The target was an acyl-CoA thioester hydrolase from Bacillales, or possibly one domain of it, from a class of enzymes that cleave acyl-CoA into coenzyme A and a free acid.

Target sequence: MRLPAYITDFDKWKNGFTFSSEVRVRFSETDAFGHVNNKNALVYFEDARLEYFSSLGLMQKWADADFETMIVAADLQCDYVRQIKFNEQLRVYVKVEKLGSSSLDLHYLVLNQDQEVCLTGRGAIVQIGKESGKAVPWNEEMRQALKGEMVCS

The site combined a helical face, bearing Asn38, Lys39, Leu42, Val43 and Glu46, with a largely extended stretch from Val72 to Tyr80. Structures and outcomes alike were computed, and no binding was measured. The starting design was a 68-residue minibinder.

Starting sequence: SRETREEAFALGREVAEFFIEHNGFYPRSVRIRADGQTLRLRRQPDRSLIITFRDRDGNVSRVRLPPR

Backbone model:
């Protein structure tokens, strides 16, 4: 299989992941042949990144309705490597690949119970002001939390 | 095939609605690759969405969704 452009060295890239969460594939998430719909991959990535940000102490801020900023997914790339079947146990890995001033690039890896690669992906997350709708730089606390994950690998 | 193209655009519309539900607007850029096929969504300056599908043979099809 041809590697997507955001993956240069697969083994090195894979070994850089530390955070993950588990997903059990539900029947309702599959098509008539028992395979996961492409739309459900977006949900897997979203749930995993929210758990990741929660593990960093960041979701407590953005979940507060009075907090002045929020995060949005600006783009997404999703590459299907292997079909996912009903009742499989997935592990969704998330890491910060690049940290910008008001954005970050998340990378995703999905393995099944047999350690087979099912999905890879990436997407930019941007912090925006709730009132302005414009990009807002990470404050120092946020930057340290996000930067620490990049260094810990 | 026509069925594969229709399925791809159906997926594209579902992805667009996912972003509307979560962000309130179309995604700036989405690319989904599977089985040698590519589905791409790109928000336009006028807030419309272009959904592009490239099949395994390299044939390209497009649809445009109205501004949201």
């Amino acid at each position: 299989m041809r590697l997507p452009a955001y993956i240069t060295d697969f083994d090195k890239w894979k070994n850089g992941f530390t955070f993950s969460s588990e997903v059990r594939v539900r029947f309702s998430e599959t098509d008539a042949f028992g395979h996961v719909n492409n739309k459900n991959a977006l949900v897997y990535f979203e749930d995993a990144r929210l758990e990741y940000f929660s593990s960093l102490g960041l979701m407590q801020k953005w979940a507060d309705a009075d907090f002045e900023t929020m995060i949005v997914a600006a783009d997404l790339q999703c590459d299907y490597v292997r079909q996912i079947k009903f009742n499989e146990q997935l592990r969704v890995y998330v890491k910060v690949e690049k940290l910008g001033s008001s954005s970050l690039d998340l990378h995703y890896l999905v393995l099944n119970q047999d350690q087979e690669v099912c999905l890879t992906g990436r997407g930019a997350i941007v912090q925006i002001g709730k009132e302005s709708g414009k990009a807002v730089p990470w404050n120092e606390e946020m930057r340290q939390a996000l930067k620490g994950e990049m260094v810990c690998s | 095939s026509r069925e594969t193209r229709e399925e791809a655009f159906a997926l594209g519309r579902e992805v667009a609605e996912f972003f509307i539900e979560h962000n309130g607007f179309y995604p700036r850029s989405v690319r989904i690759r599977a089985d040698g096929q590519t589905l791409r969504l790109r928000r336009q300056p006028d807030r419309s969405l272009i959904i592009t599908f490239r099949d395994r043979d390299g044939n390209v099809s497009r649809v445009r969704l109205p501004p949201r």

Its first helix lay against the target's helical face, with Leu11 and Glu14 at Lys39, Val15 and Phe18 at Leu42, and His22 hydrogen-bonded to Glu46. Binder Phe19 and Asn23 reached target Ala73 and Val72. Binder Arg28 and the following strand paired, backbone to backbone, with the target from Ala74 to Tyr80. This design served as the first lead, and each mutant was built on and compared with the current lead.

Variant V30Y+A34M was predicted to be a severely compromised binder. In the binder's strand, Val30 had only grazed target Leu76, whereas tyrosine lay against both Leu76 and Leu42. Met34 rested on target Tyr80 as alanine had, and binder Glu14 gained a salt bridge to Lys39. The added contacts did not explain the loss, although the larger side chains may have been hard to accommodate.

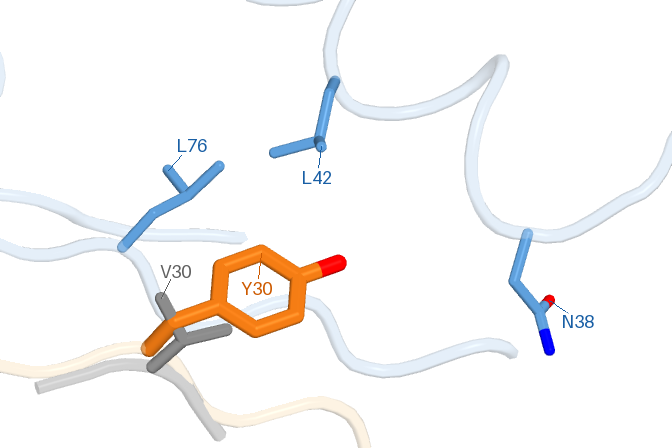
V30Y beside target Asn38, Leu42 and Leu76, with the old side chain in gray, the new one in orange and target residues in blue. In every panel, a dashed line is a polar contact in that particular model; some don't hold up in repeat predictions, and the text doesn't count them.

For L11A+R31H, the prediction was no real difference. Shortening helical Leu11 to alanine gave up contact with target Lys39 and most of that with Asn38. His31 preserved the backbone hydrogen bonds to target Leu76 and Cys78 and the packing against Gln77. Neither original side chain therefore seemed essential.

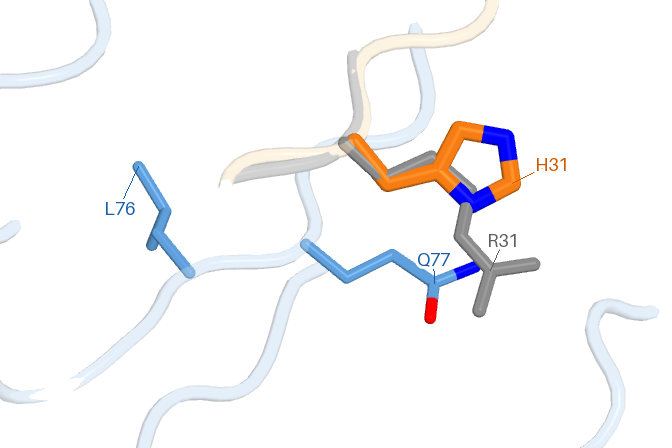
R31H beside target Leu76 and Gln77.

For the E14Y+R33F variant, the predicted affinity declined. Tyr14 still touched target Lys39 but lacked the negative charge that could complement it. Phe33 kept the backbone bonds to target Cys78 and Tyr80 and added packing against Gln77 and Asp79. Those polar neighbours may have suited an aromatic ring poorly, though either mutation could have been responsible.

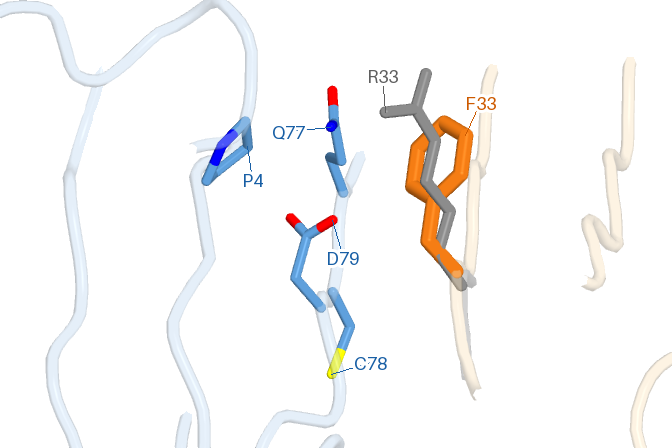
R33F beside target Pro4, Gln77, Cys78 and Asp79.

Carrying N23Y+R33L, the binder formed a modelled interaction far weaker than that of the current lead. Asn23, on the binder's helix, had touched target Val72 and hydrogen-bonded to the Ala73 backbone. Tyrosine instead bonded to Glu46 and lay against Ala73 and Leu76, while Leu33 kept the backbone link to Tyr80 but not to Cys78. The binder shifted, and its Arg28 and Ser29 also lost their backbone bonds to the target. This erosion of strand pairing probably outweighed the new packing.

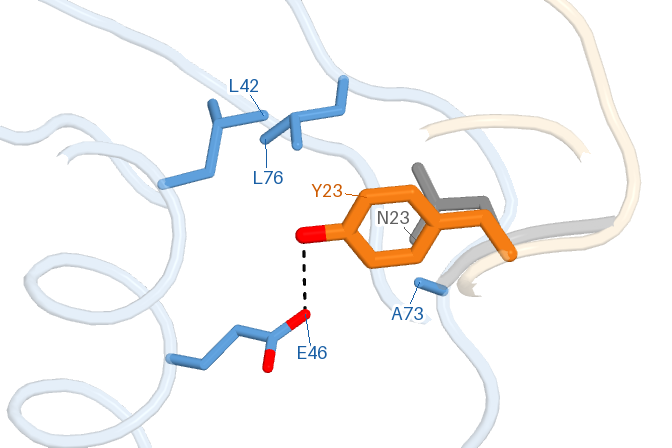
N23Y beside target Leu42, Glu46, Ala73 and Leu76, with the old binder laid onto the new pose.

Variant R33N+A34S behaved in the prediction much like the current lead. Asn33 retained the backbone pairing and added a hydrogen bond to target Asp79, and Ser34 took over alanine's contact with Tyr80. Position 33 thus appeared to accept a small polar residue in place of a positive charge.

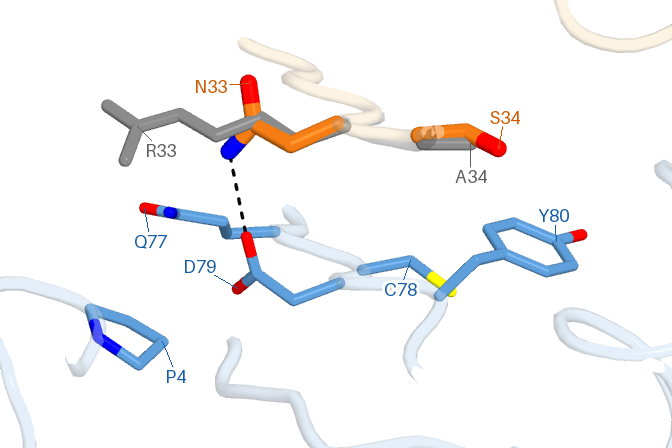
R33N+A34S beside target Gln77, Cys78, Asp79 and Tyr80.

E14V+R33W was computed to be worse. Val14 stayed against target Lys39, and Trp33 reached the target's Arg2 without disturbing the strand pairing. As with E14Y+R33F, an acid had been removed beside a lysine and a large ring placed in polar surroundings, so the two possible costs could not be separated.

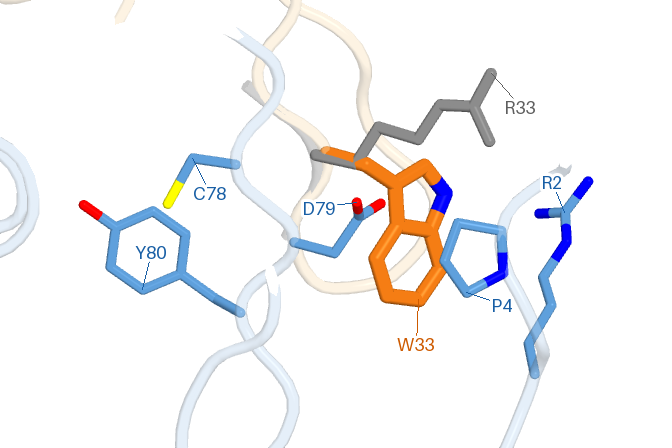
R33W beside target Arg2, Pro4 and Asp79.

With L11F+R31I, the predicted affinity improved. Phe11 covered target Asn38 and Lys39, as leucine had, but with a broader surface. Ile31 kept the backbone bonds and the Gln77 contact of arginine, and its β-branched side chain, which favours strand conformations, may have steadied the pairing. Binder Phe19 also gained contact with target Leu76. Neither mutation could be credited alone, and both were carried forward in the new lead.

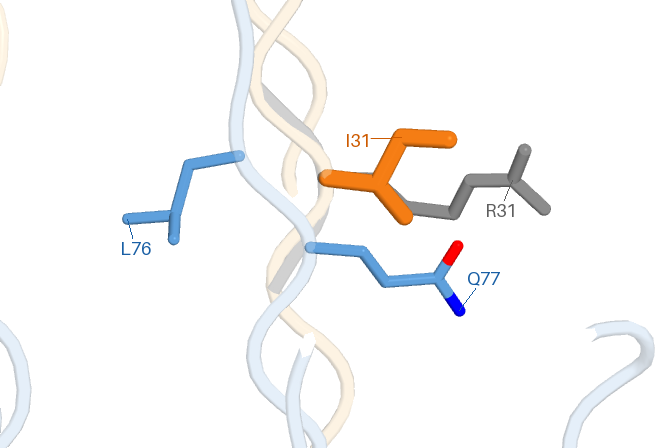
R31I beside target Leu76 and Gln77.

The binder carrying E14A+F18V was expected to interact much more weakly than the current lead. Glu14 had only brushed target Lys39 in the lead, but Phe18 had rested on Leu42, and neither smaller replacement maintained any contact. Binder Phe19 moved from target Leu76 to Ala73, and His22 lost its packing against Glu46. Loss of hydrophobic bulk at position 18 seemed the likelier cause, since it would loosen the helix at the centre of its footprint.

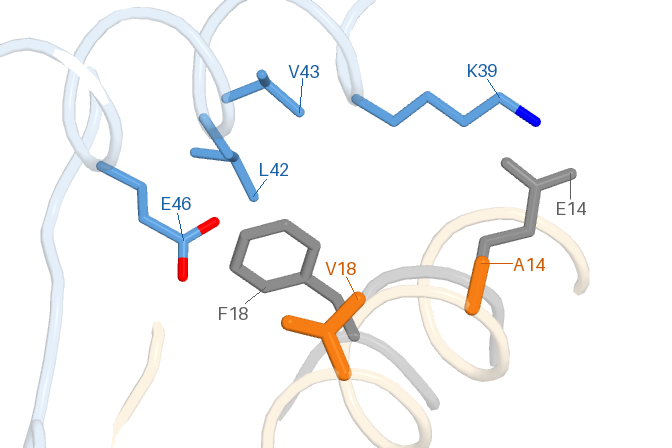
E14A+F18V beside target Lys39, Leu42, Val43 and Glu46.

Variant F11W+I32M was modelled as equivalent to the current lead. Trp11 stayed on target Asn38 but exchanged Lys39 for Tyr80. In the strand, Met32 extended isoleucine's contact with Tyr80 to target Leu42 and Cys78. Both positions apparently had room for these hydrophobic alternatives, with no net benefit.

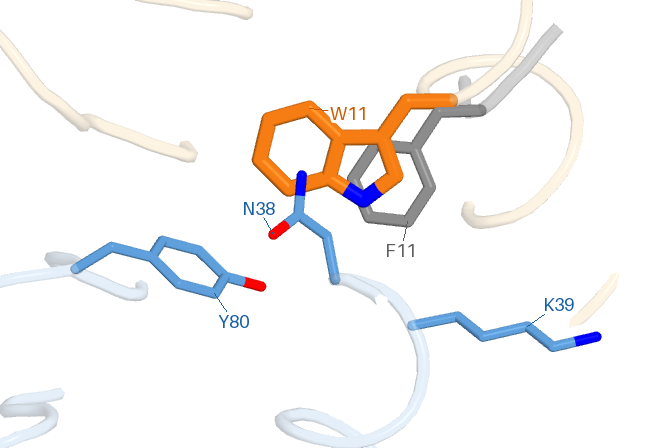
F11W beside target Asn38, Lys39 and Tyr80.

For E3L+H22R, the computed outcome was better. Near the binder's amino terminus, Glu3 had made no lasting contact, and leucine only skimmed target Asn38. On the helix, arginine replaced the hydrogen bond from His22 to target Glu46 with a salt bridge, and binder Phe19 now touched Ala73 as well as Leu76. The charge pair was the more plausible source of the gain, although it was not tested alone. This mutant became the current lead, retaining both mutations.

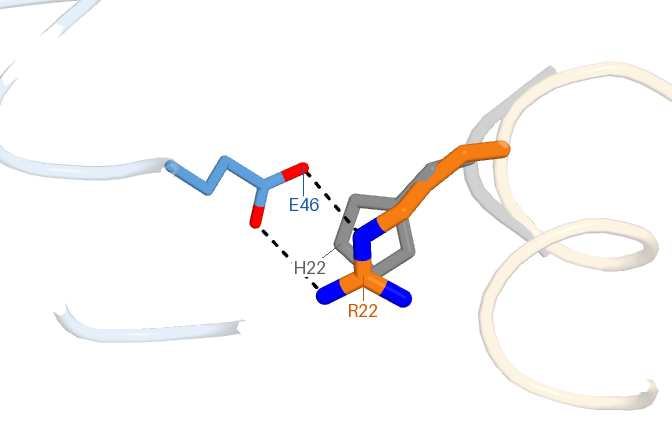
H22R beside target Glu46.

The predicted affinity of the F11N+F18L variant held steady. Asn11 gave up phenylalanine's contact with target Lys39 but hydrogen-bonded to Asn38. Leu18 left target Leu42 and settled against Lys39 and Val43. Unlike valine, leucine was apparently long enough to keep position 18 engaged with the target helix.

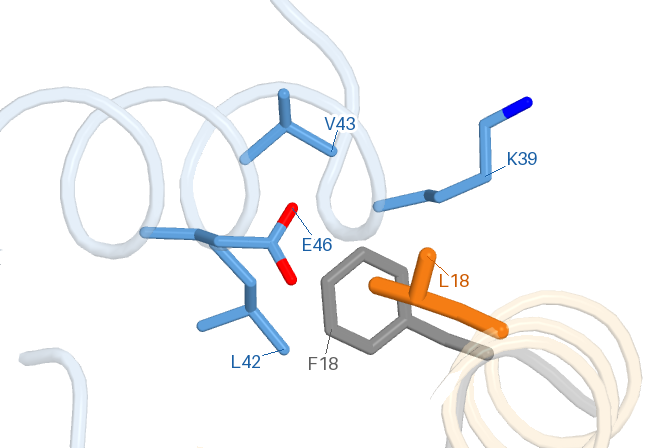
F18L beside target Lys39, Leu42, Val43 and Glu46.

Carrying S29M+R33M, the binder made a far weaker predicted interaction than the current lead. Met29 traded serine's backbone bond to target Leu76 for side-chain packing on Leu42 and Leu76. Met33 merely touched Tyr80, having lost arginine's backbone bonds and its contact with Asp79. The binder shifted, with its Arg28 and Val30 now bonding to Leu76 in place of Ser29 and Ile31. The strand seemed to have slipped out of register, which the added hydrophobic contact did not offset.

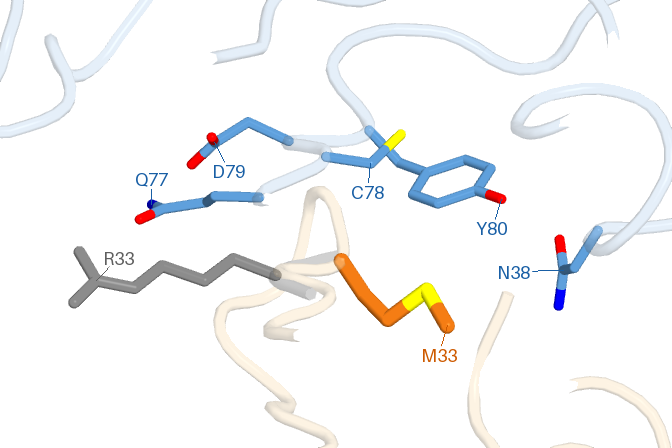
R33M beside target Asn38, Gln77, Cys78, Asp79 and Tyr80.

Variant F18R+R33Y emerged from the modelling as a much poorer binder. Arg18 abandoned target Leu42 for a salt bridge with Glu46, while binder Arg22 lost its packing on that glutamate and Phe19 left Leu76. Tyr33 kept the strand pairing and lay against target Gln77 and Asp79. Placing a charge at a hydrophobic position, in competition with Arg22, was a plausible cost, as was the ring at position 33.

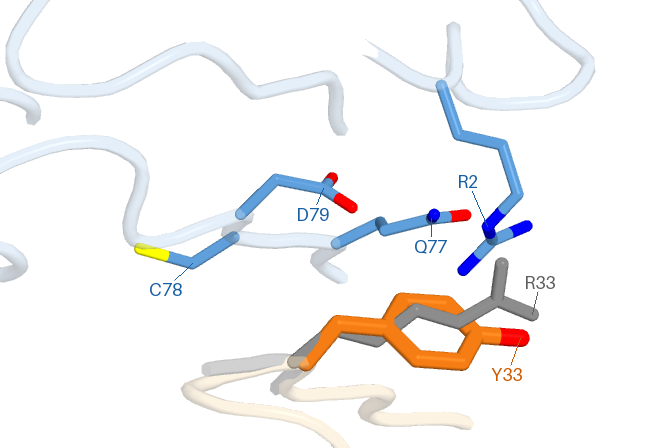
R33Y beside target Arg2, Gln77, Cys78 and Asp79.

I31T+A34I made no appreciable difference to the prediction. Thr31 lost isoleucine's contact with target Gln77 but preserved the backbone bonds, as might be expected of another β-branched residue. Ile34 lay on target Tyr80 as alanine had. Its tolerance suggested that the earlier V30Y+A34M result owed more to Tyr30 than to size at position 34.

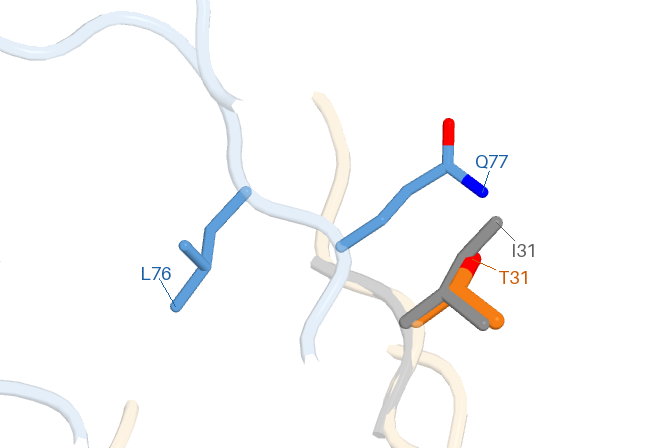
I31T beside target Leu76 and Gln77.

For F18Y+R22E, the computed affinity fell. Tyr18 kept the contact with target Leu42 and added a hydrogen bond to Glu46. Glu22, however, replaced the salt bridge with a negative charge close to that same glutamate, and the resulting repulsion offered the simplest explanation.

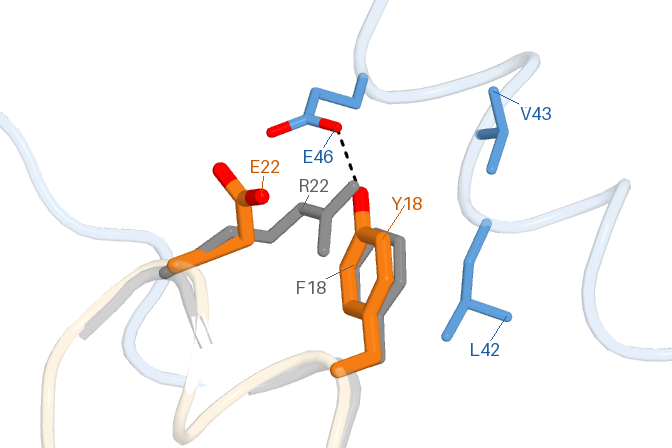
F18Y+R22E beside target Leu42, Val43 and Glu46.

With V15M+R22K, the modelled interaction was far weaker than that of the current lead. Met15 still lay on target Leu42, and Lys22 preserved the salt bridge to Glu46. Binder Phe19 lost contact with target Ala73, and binder Arg33 came close to the like-charged target Arg2. These modest changes did not readily account for so large a decline. Methionine may have crowded the space that valine filled, or lysine may have been an inadequate substitute for arginine.

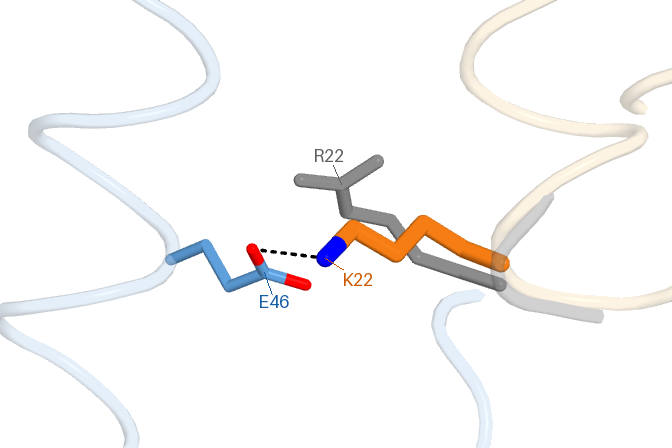
R22K beside target Glu46.

The best design overall was therefore E3L+L11F+H22R+R31I, which had a confidently modelled interface and was predicted to bind far better than the starting design.

Final sequence: SRLTREEAFAFGREVAEFFIERNGFYPRSVIIRADGQTLRLRRQPDRSLIITFRDRDGNVSRVRLPPR

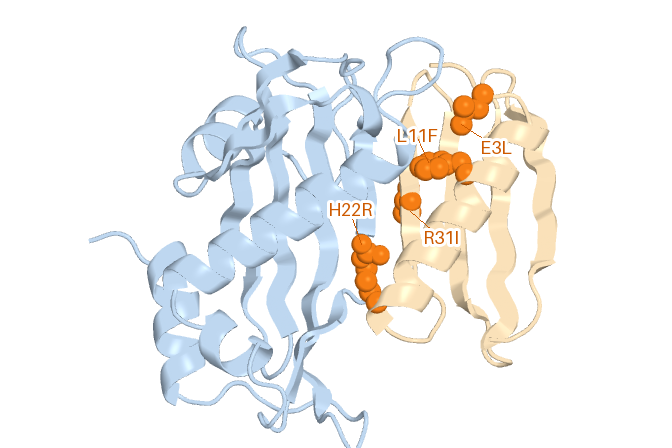
The final complex, with the target in pale blue, the binder in pale orange and the side chains that differ from the start as orange spheres.

Taken together, the predictions favoured a binder that paired in register with the target from Ala74 to Tyr80, through the backbone of binder residues 28, 29, 31 and 33, while its helix covered the neighbouring hydrophobic surface. On that helix they favoured valine at 15 against target Leu42, phenylalanine or leucine at 18, Phe19 over Ala73 and Leu76, Asn23 bonded to the Ala73 backbone, and arginine at 22 opposite Glu46, where a positive charge alone did not guarantee a good outcome. Phenylalanine at 11 and isoleucine at 31 were beneficial together, though both positions were permissive, and positions 32 and 34 accepted more than one side chain against Tyr80.

Position 33, beside target Asp79, fared best with arginine or asparagine, since every mutant with an aromatic or aliphatic residue there was predicted to be worse. The predictions also argued against an acid at 22, a small or charged residue at 18, larger residues at 15, 23, 29 and 30, and the removal of Glu14, although every such inference rested on paired mutations. Additional contacts were not in themselves favoured, least of all when they came at the expense of the strand pairing.